The target is a surface-adhesin E family protein from Noviherbaspirillum humi.

Target sequence: MKKALLPNEKLLLIAVFATAPAWASWTQVATHDAADVYVDLATVESVGNSKQLWMLANFKERGQGGELSLRSHIEIDCSQHATRQLKGFGHDEAMGKGQMMFSVFKPGDWKEIEGTTGDAVMKVVCSS

Starting minibinder sequence: MTKEELEEIFKKKGREIDVKELTESEDDDGRFVTIRFTYKGEPFRVIINVKGLSEEERKKRIEERLEYMIDNPDQGAEVLS

Predicted starting complex, target first:
């Protein structure tokens, strides 16, 4: 009865298929003692002389803001080897899941990129 | 605690904030205080689980969390540093 008689459900199923791949696509680019680091490569864009992108850190220990993961919209100046966070969101589960424990919309100051994690992210983001 | 009380506390710390929202809700996972505020014109939102805390303890946790967020707005950049 239900399976055969609801034309509107058929249309909804078609729409669901069309929208299924809209999720963030996290690619792991580094592993570190404190965190595994991912980039959403589909979000990388050039803005002026910089790159902007979404990055995710999965922490091995819960942070002081209550978070186990951090999603960040970041900006990278490839020529100056510097980065800043444009906005950040802390979640109480890994991979940006669970409750959002905080959000920050204050763009940070530019900081020098250093270390193997920074090098790995720059290699992926700045190589083109 | 009221918005004005929280603003006065932070003014005494030399960190003037403008509290836009201070609300409290409860669900199966806890009792949550949501605070939306600006500091030096920039917006922040913090959610703090205060379940099981005394009045004094929840005040302290709120102060510590807001102070932490004000001092550490750049956590994504710290990951790359």
């Amino acid at each position: 009865m239900k399976k055969a008689l609801l034309p509107n459900e058929k249309l909804l199923l078609i729409a669901v298929f069309a929208t299924a791949p809209a999720w963030a696509s996290w690619t792991q680019v580094a592993t570190h003692d404190a965190a595994d680091v991912y980039v959403d490569l589909a979000t990388v864009e050039s803005v002026g002389n910089s790159k902007q992108l979404w990055m995710l850190a999965n922490f091995k220990e819960r942070g002081q803001g209550g978070e186990l993961s951090l999603r960040s919209h970041i900006e990278i100046d490839c020529s100056q080897h510097a980065t800043r966070q444009l906005k950040g969101f802390g979640h109480d589960e890994a991979m940006g899941k669970g409750q959002m424990m905080f959000s920050v919309f204050k763009p940070g100051d530019w900081k020098e990129i250093e270390g193997t994690t920074g090098d790995a992210v720059m290699k992926v983001v700045c190589s083109s | 605690m009221t918005k004005e009380e929280l603003e006065e506390i932070f003014k005494k710390k030399g960190r003037e904030i403008d509290v836009k929202e201070l609300t409290e809700s409860e669900d199966d996972d806890g009792r949550f205080v949501t605070i939306r505020f600006t500091y030096k014109g920039e917006p922040f939102r913090v959610i703090i689980n205060v379940k099981g805390l005394s009045e004094e303890e929840r005040k302290k946790r709120i102060e510590e969390r807001l102070e932490y967020m004000i001092d550490n707005p750049d956590q994504g950049a710290e990951v790359l540093s």

The structures and binding effects described here may be plausible, but all are computed and none is measured.

## Trial 1: R45L and D74E

Combining R45L in the binder's strand 3 with D74E in the loop before helix 3 gives a large predicted loss. In the starting design, which is the first template, R45 pairs its backbone with target S103, and D74 hydrogen-bonds to the backbone of target G108 and D109. The variant cannot be placed reliably on the target, and neither substitution can be singled out as the cause.

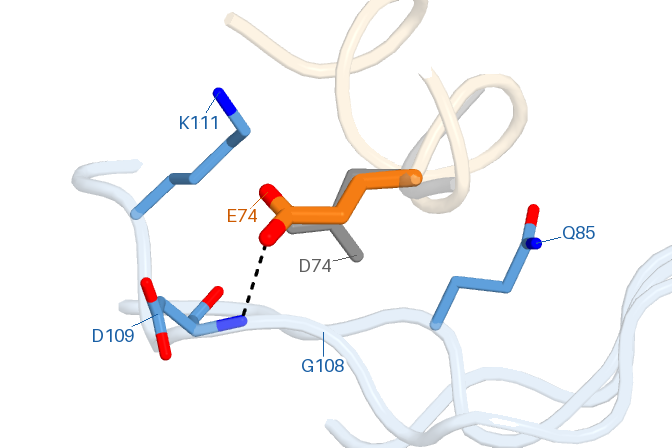
D74E near target Q85, G108, D109 and K111, with the old side chain gray, the new one orange and target residues blue. Dashes in these pictures mark polar contacts in a single prediction; the text follows the consensus of the predictions, so the two can differ.

## Trial 2: S81N

S81N, at the binder's C-terminus, leaves predicted binding essentially unchanged. Asparagine keeps serine's hydrogen bond to the backbone of target E112 and adds one to E114. Meanwhile, binder L80 switches its backbone bond from target E114 to G118, and packing against target K111 is lost, so the changes may cancel. The template keeps serine.

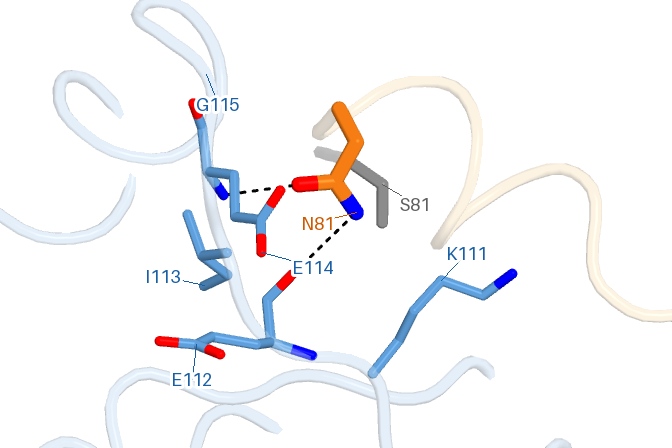
S81N beside target residues K111 through G115.

## Trial 3: Q75Y

Q75Y in binder helix 3 brings a predicted loss. Glutamine rests against target F102, while tyrosine also reaches F59, L70 and E67, hydrogen-bonding to the last. These added contacts do not explain the loss, and the substitution is dropped.

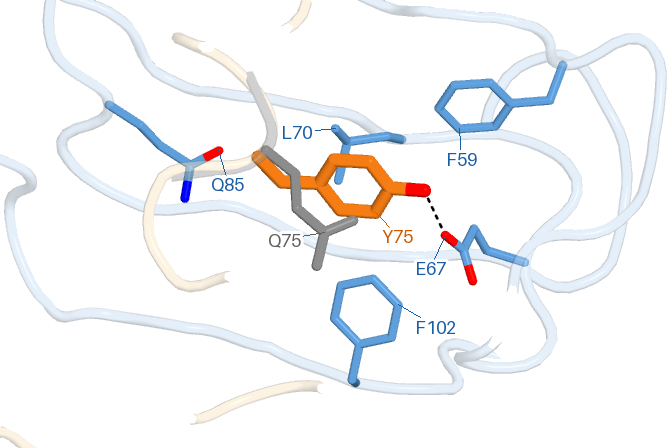
Q75Y among target F59, E67, L70 and F102.

## Trial 4: L80F

With L80F in helix 3, the result is a predicted loss. The binder's leucine sits in a largely hydrophobic pocket formed by target M55, T83, G118 and V121. Phenylalanine additionally touches target I74 and I113, but binder E78 stops packing against target K111, and binder S81 loses its bond to target E112. The larger ring may fit only at its neighbors' expense, and leucine stays.

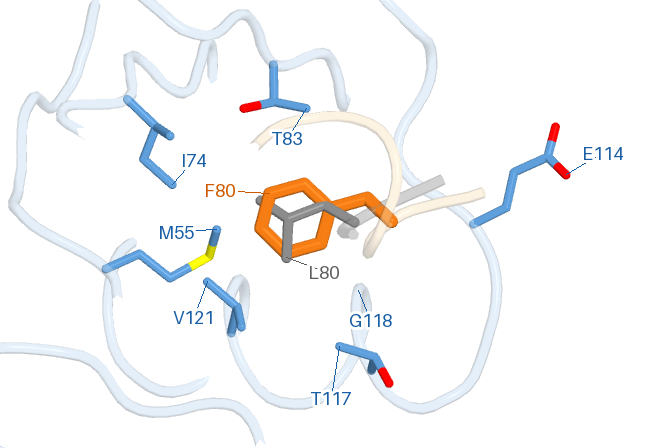
L80F surrounded by target M55, I74, T83, G118 and V121.

## Trial 5: F44L and A77I

F44L in strand 3 and A77I in helix 3 together produce no clear predicted change. Binder residue 44 keeps its contact with target V104 but loses K106, while residue 77 extends its reach from target R84 and K111 to include I74, T83 and Q85. Extra packing at one site may offset less at the other. Neither substitution is kept.

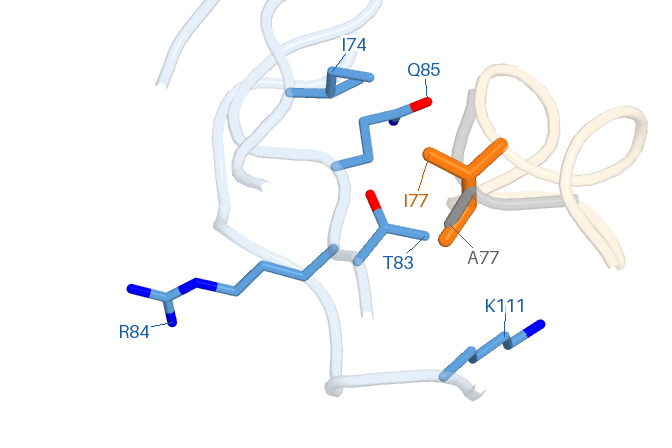
A77I with target I74, T83, R84, Q85 and K111.

## Trial 6: P73D and A77E

P73D in the loop and A77E in helix 3 cause a large predicted loss. In the template, P73 lies against target K106 and its backbone bonds to Q85, while A77 nestles against target R84 and K111. The variant has no dependable binding mode, even though those basic target residues might seem to welcome acids. Losing proline's rigidity or crowding a charge into alanine's place could be responsible, and both substitutions are discarded.

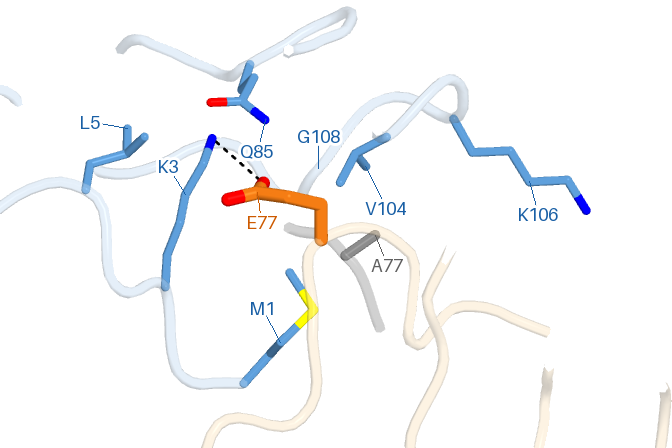
A77E shown with target residues including Q85, V104, K106 and G108.

## Trial 7: G76E

For G76E in helix 3, the predicted loss is large. The binder's glycine hydrogen-bonds through its backbone to target Q85, whereas the glutamate variant yields no trustworthy complex. A long, charged side chain probably cannot be accommodated where the helix approaches the target so closely. Glycine remains.

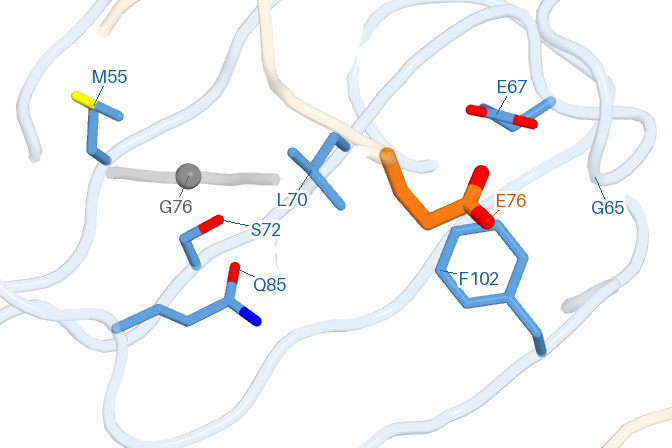
G76E laid onto the earlier design's pose, near target M55, L70, S72 and Q85.

## Trial 8: R45K

R45K in strand 3 gives a predicted gain and enters the template. Lysine makes the same backbone pairing with target S103 as arginine. The one new contact lies elsewhere, a hydrogen bond from binder D74 to the backbone of target Q85, so the local contacts do not explain the gain.

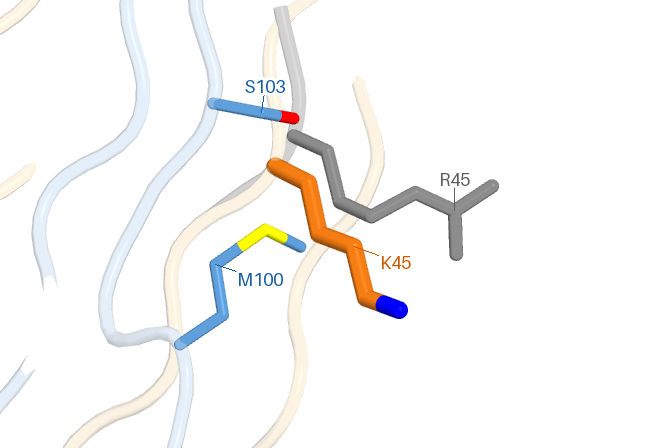
R45K beside target M100 and S103.

## Trial 9: P73D and L80F

Pairing P73D with L80F leads to a large predicted loss, and the template stands. Aspartate only grazes target K106 and lacks proline's backbone bond to Q85, while phenylalanine again reaches target I74 and I113. Farther off, contacts with target V104, M101 and Q64 disappear. L80F alone costs less on the earlier template, which suggests that P73D adds damage of its own.

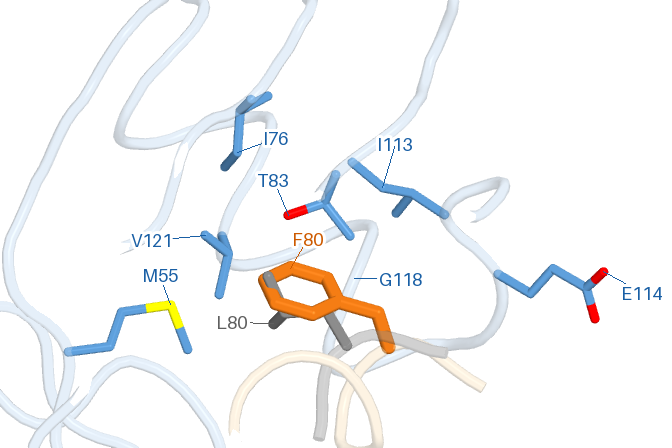
L80F among target M55, I76, T83, I113 and V121.

## Trial 10: Y68E and L80E

Y68E in helix 2 and L80E in helix 3 amount to a predicted loss and are not retained. Binder Y68 lies against target Q64 and G65, but its replacement finds no lasting partner. Glutamate at binder position 80 is out of the pocket and only brushes target W54, with the binder docked differently. The cost of burying a charge is a plausible cause, although the two effects are not separated.

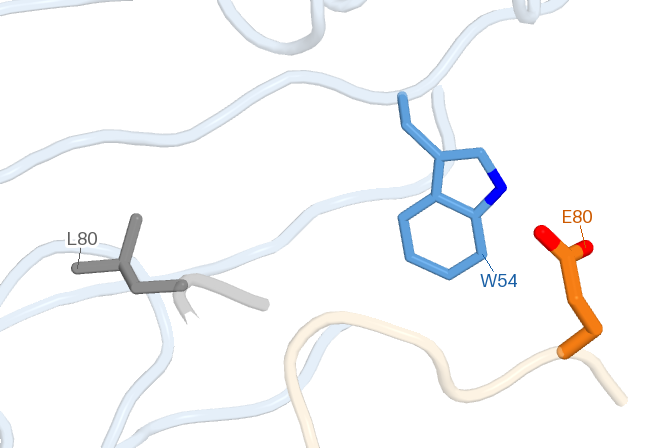
L80E near target W54, with the old binder laid onto the new pose.

## Trial 11: L80Q

On its own, L80Q produces a large predicted loss. Leucine contacts target M55, T83 and V121 and shares a backbone hydrogen bond with E114; with glutamine, no convincing docking emerges. Since the two side chains are similar in size, polarity is the likely problem. The template retains leucine.

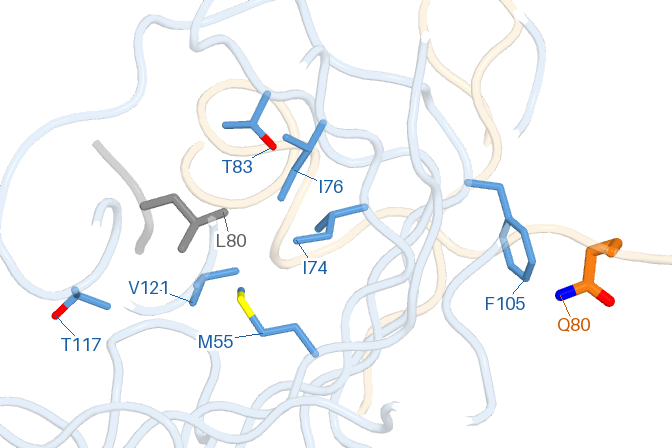
L80Q laid onto the earlier design's pose, among target M55, I74, T83 and V121.

## Trial 12: F44Y

F44Y in strand 3 delivers a large predicted gain and is carried forward. The ring moves from target V104 to K106, and binder E42 forms a salt bridge with that lysine. Binder K45 now pairs its backbone with target F105 instead of S103, and binder F32 moves from target Q99 to M100. This suggests that the strand pairing slides by two residues, and the gain may owe more to the new register than to any direct bond from the added hydroxyl.

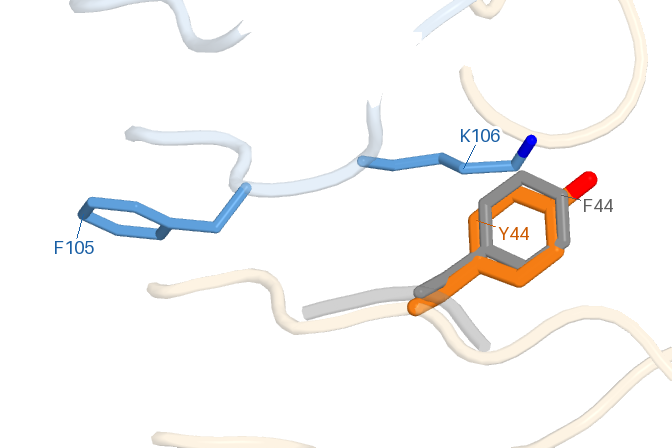
F44Y beside target F105 and K106, with the old binder laid onto the new pose.

## Trial 13: Q75L and S81N

Together, Q75L and S81N incur a large predicted loss and are set aside. Leucine touches target F102 but gives up glutamine's hydrogen bond to E67 and contact with L70, while asparagine bonds to the backbone of target E114. The strand also appears to slip back: binder K45 pairs with target S103 again, and the salt bridge to target K106 breaks. Because S81N alone is neutral on the starting design, Q75L is the likelier cause.

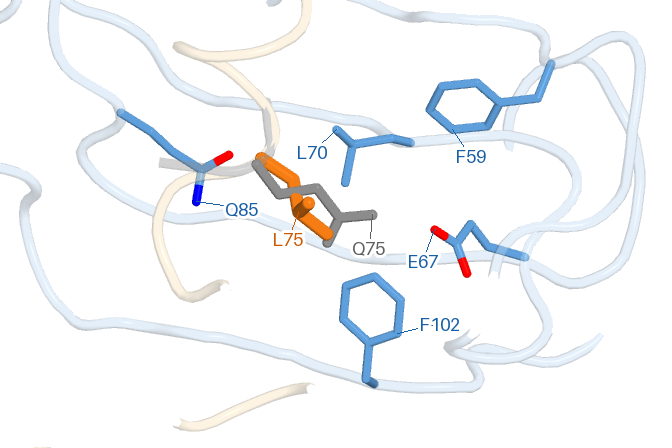
Q75L with target F59, E67, L70 and F102.

## Trial 14: R65Q and M69L

R65Q and M69L, both in helix 2, yield a predicted gain and join the template. Binder residue 65 trades a hydrogen bond to target Q64 for one to the backbone of G65, staying against F102. Binder L69 touches both target F102 and V104, where methionine touches only V104. Closer packing over this hydrophobic patch may help, though the credit cannot be divided between the substitutions.

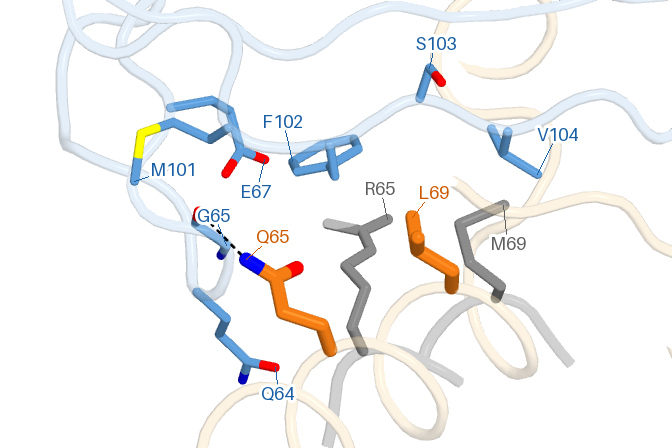
R65Q and M69L with target Q64, G65, F102 and V104.

## Trial 15: S81N

On the current template, S81N is predicted to be about neutral and is not adopted. Serine hardly engages the target here. Asparagine bonds to the backbone of target E114, but binder L80 again shifts its backbone bond from that residue to target G118, so the new bond looks like part of an even exchange.

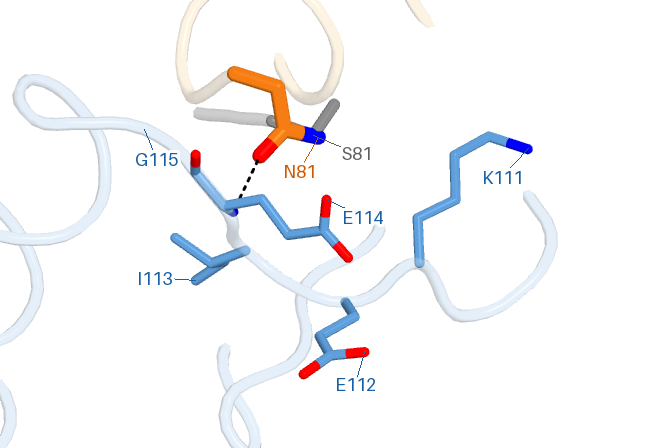
S81N alongside target K111, E112, I113, E114 and G115.

## Trial 16: D29K and G76A

D29K in a binder loop and G76A in helix 3 make no appreciable predicted difference, so the template stays. Residue 29 loses only a glancing contact with target Q99. Alanine preserves the backbone bond to target Q85 and also packs against it, suggesting that position 76 has room for a methyl group.

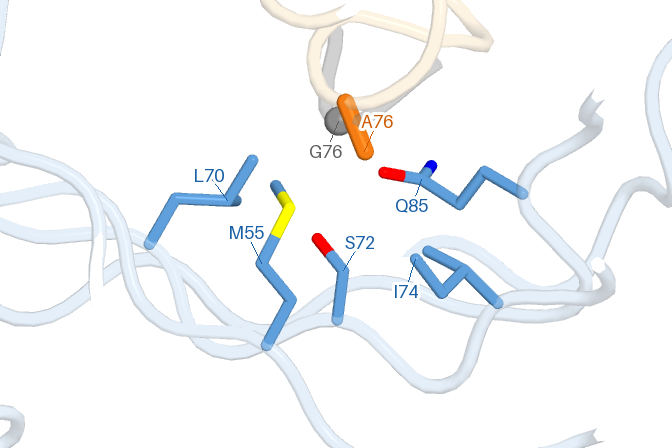
G76A near target M55, L70, S72, I74 and Q85.

## The resulting design

The best design carries F44Y, R45K, R65Q and M69L. It shows a large predicted gain over the start, and its interface is modelled with confidence.

Final sequence: MTKEELEEIFKKKGREIDVKELTESEDDDGRFVTIRFTYKGEPYKVIINVKGLSEEERKKRIEEQLEYLIDNPDQGAEVLS

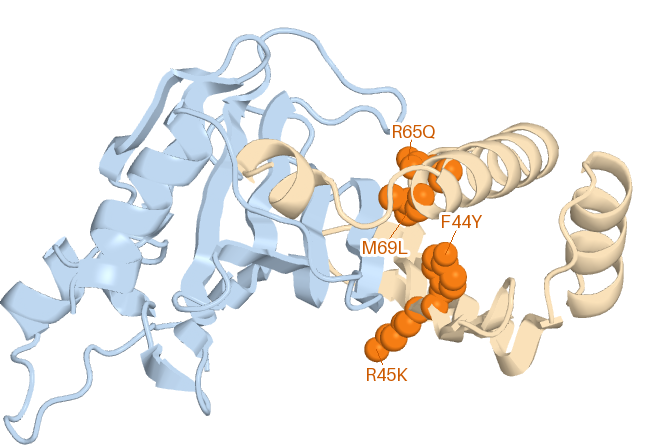
The whole final complex, with the target pale blue, the binder pale orange and side chains that differ from the start as orange spheres.

## What this target wants

The predictions favor a binder strand that pairs along the target's own, with binder K45, I47 and N49 bonding through their backbones to target F105, S103 and M101, respectively. Lysine is preferred to arginine at binder position 45, and tyrosine at 44 and glutamate at 42 engage target K106. In helix 2, the favored combination is glutamine at 65, bonding to the backbone of target G65, and leucine at 69, covering target F102 and V104. Between them, binder Y68 lies against the target's Q64 to E67 loop.

Around binder helix 3, the predictions favor proline at 73, glutamine at 75, a small residue at 76 and leucine at 80 for the pocket lined by target M55, T83 and V121. They disfavor phenylalanine or polar side chains at 80, glutamate at 76, tyrosine and probably leucine at 75, and probably aspartate at 73. Serine and asparagine serve about equally at 81, and extra contacts alone do not ensure a predicted gain.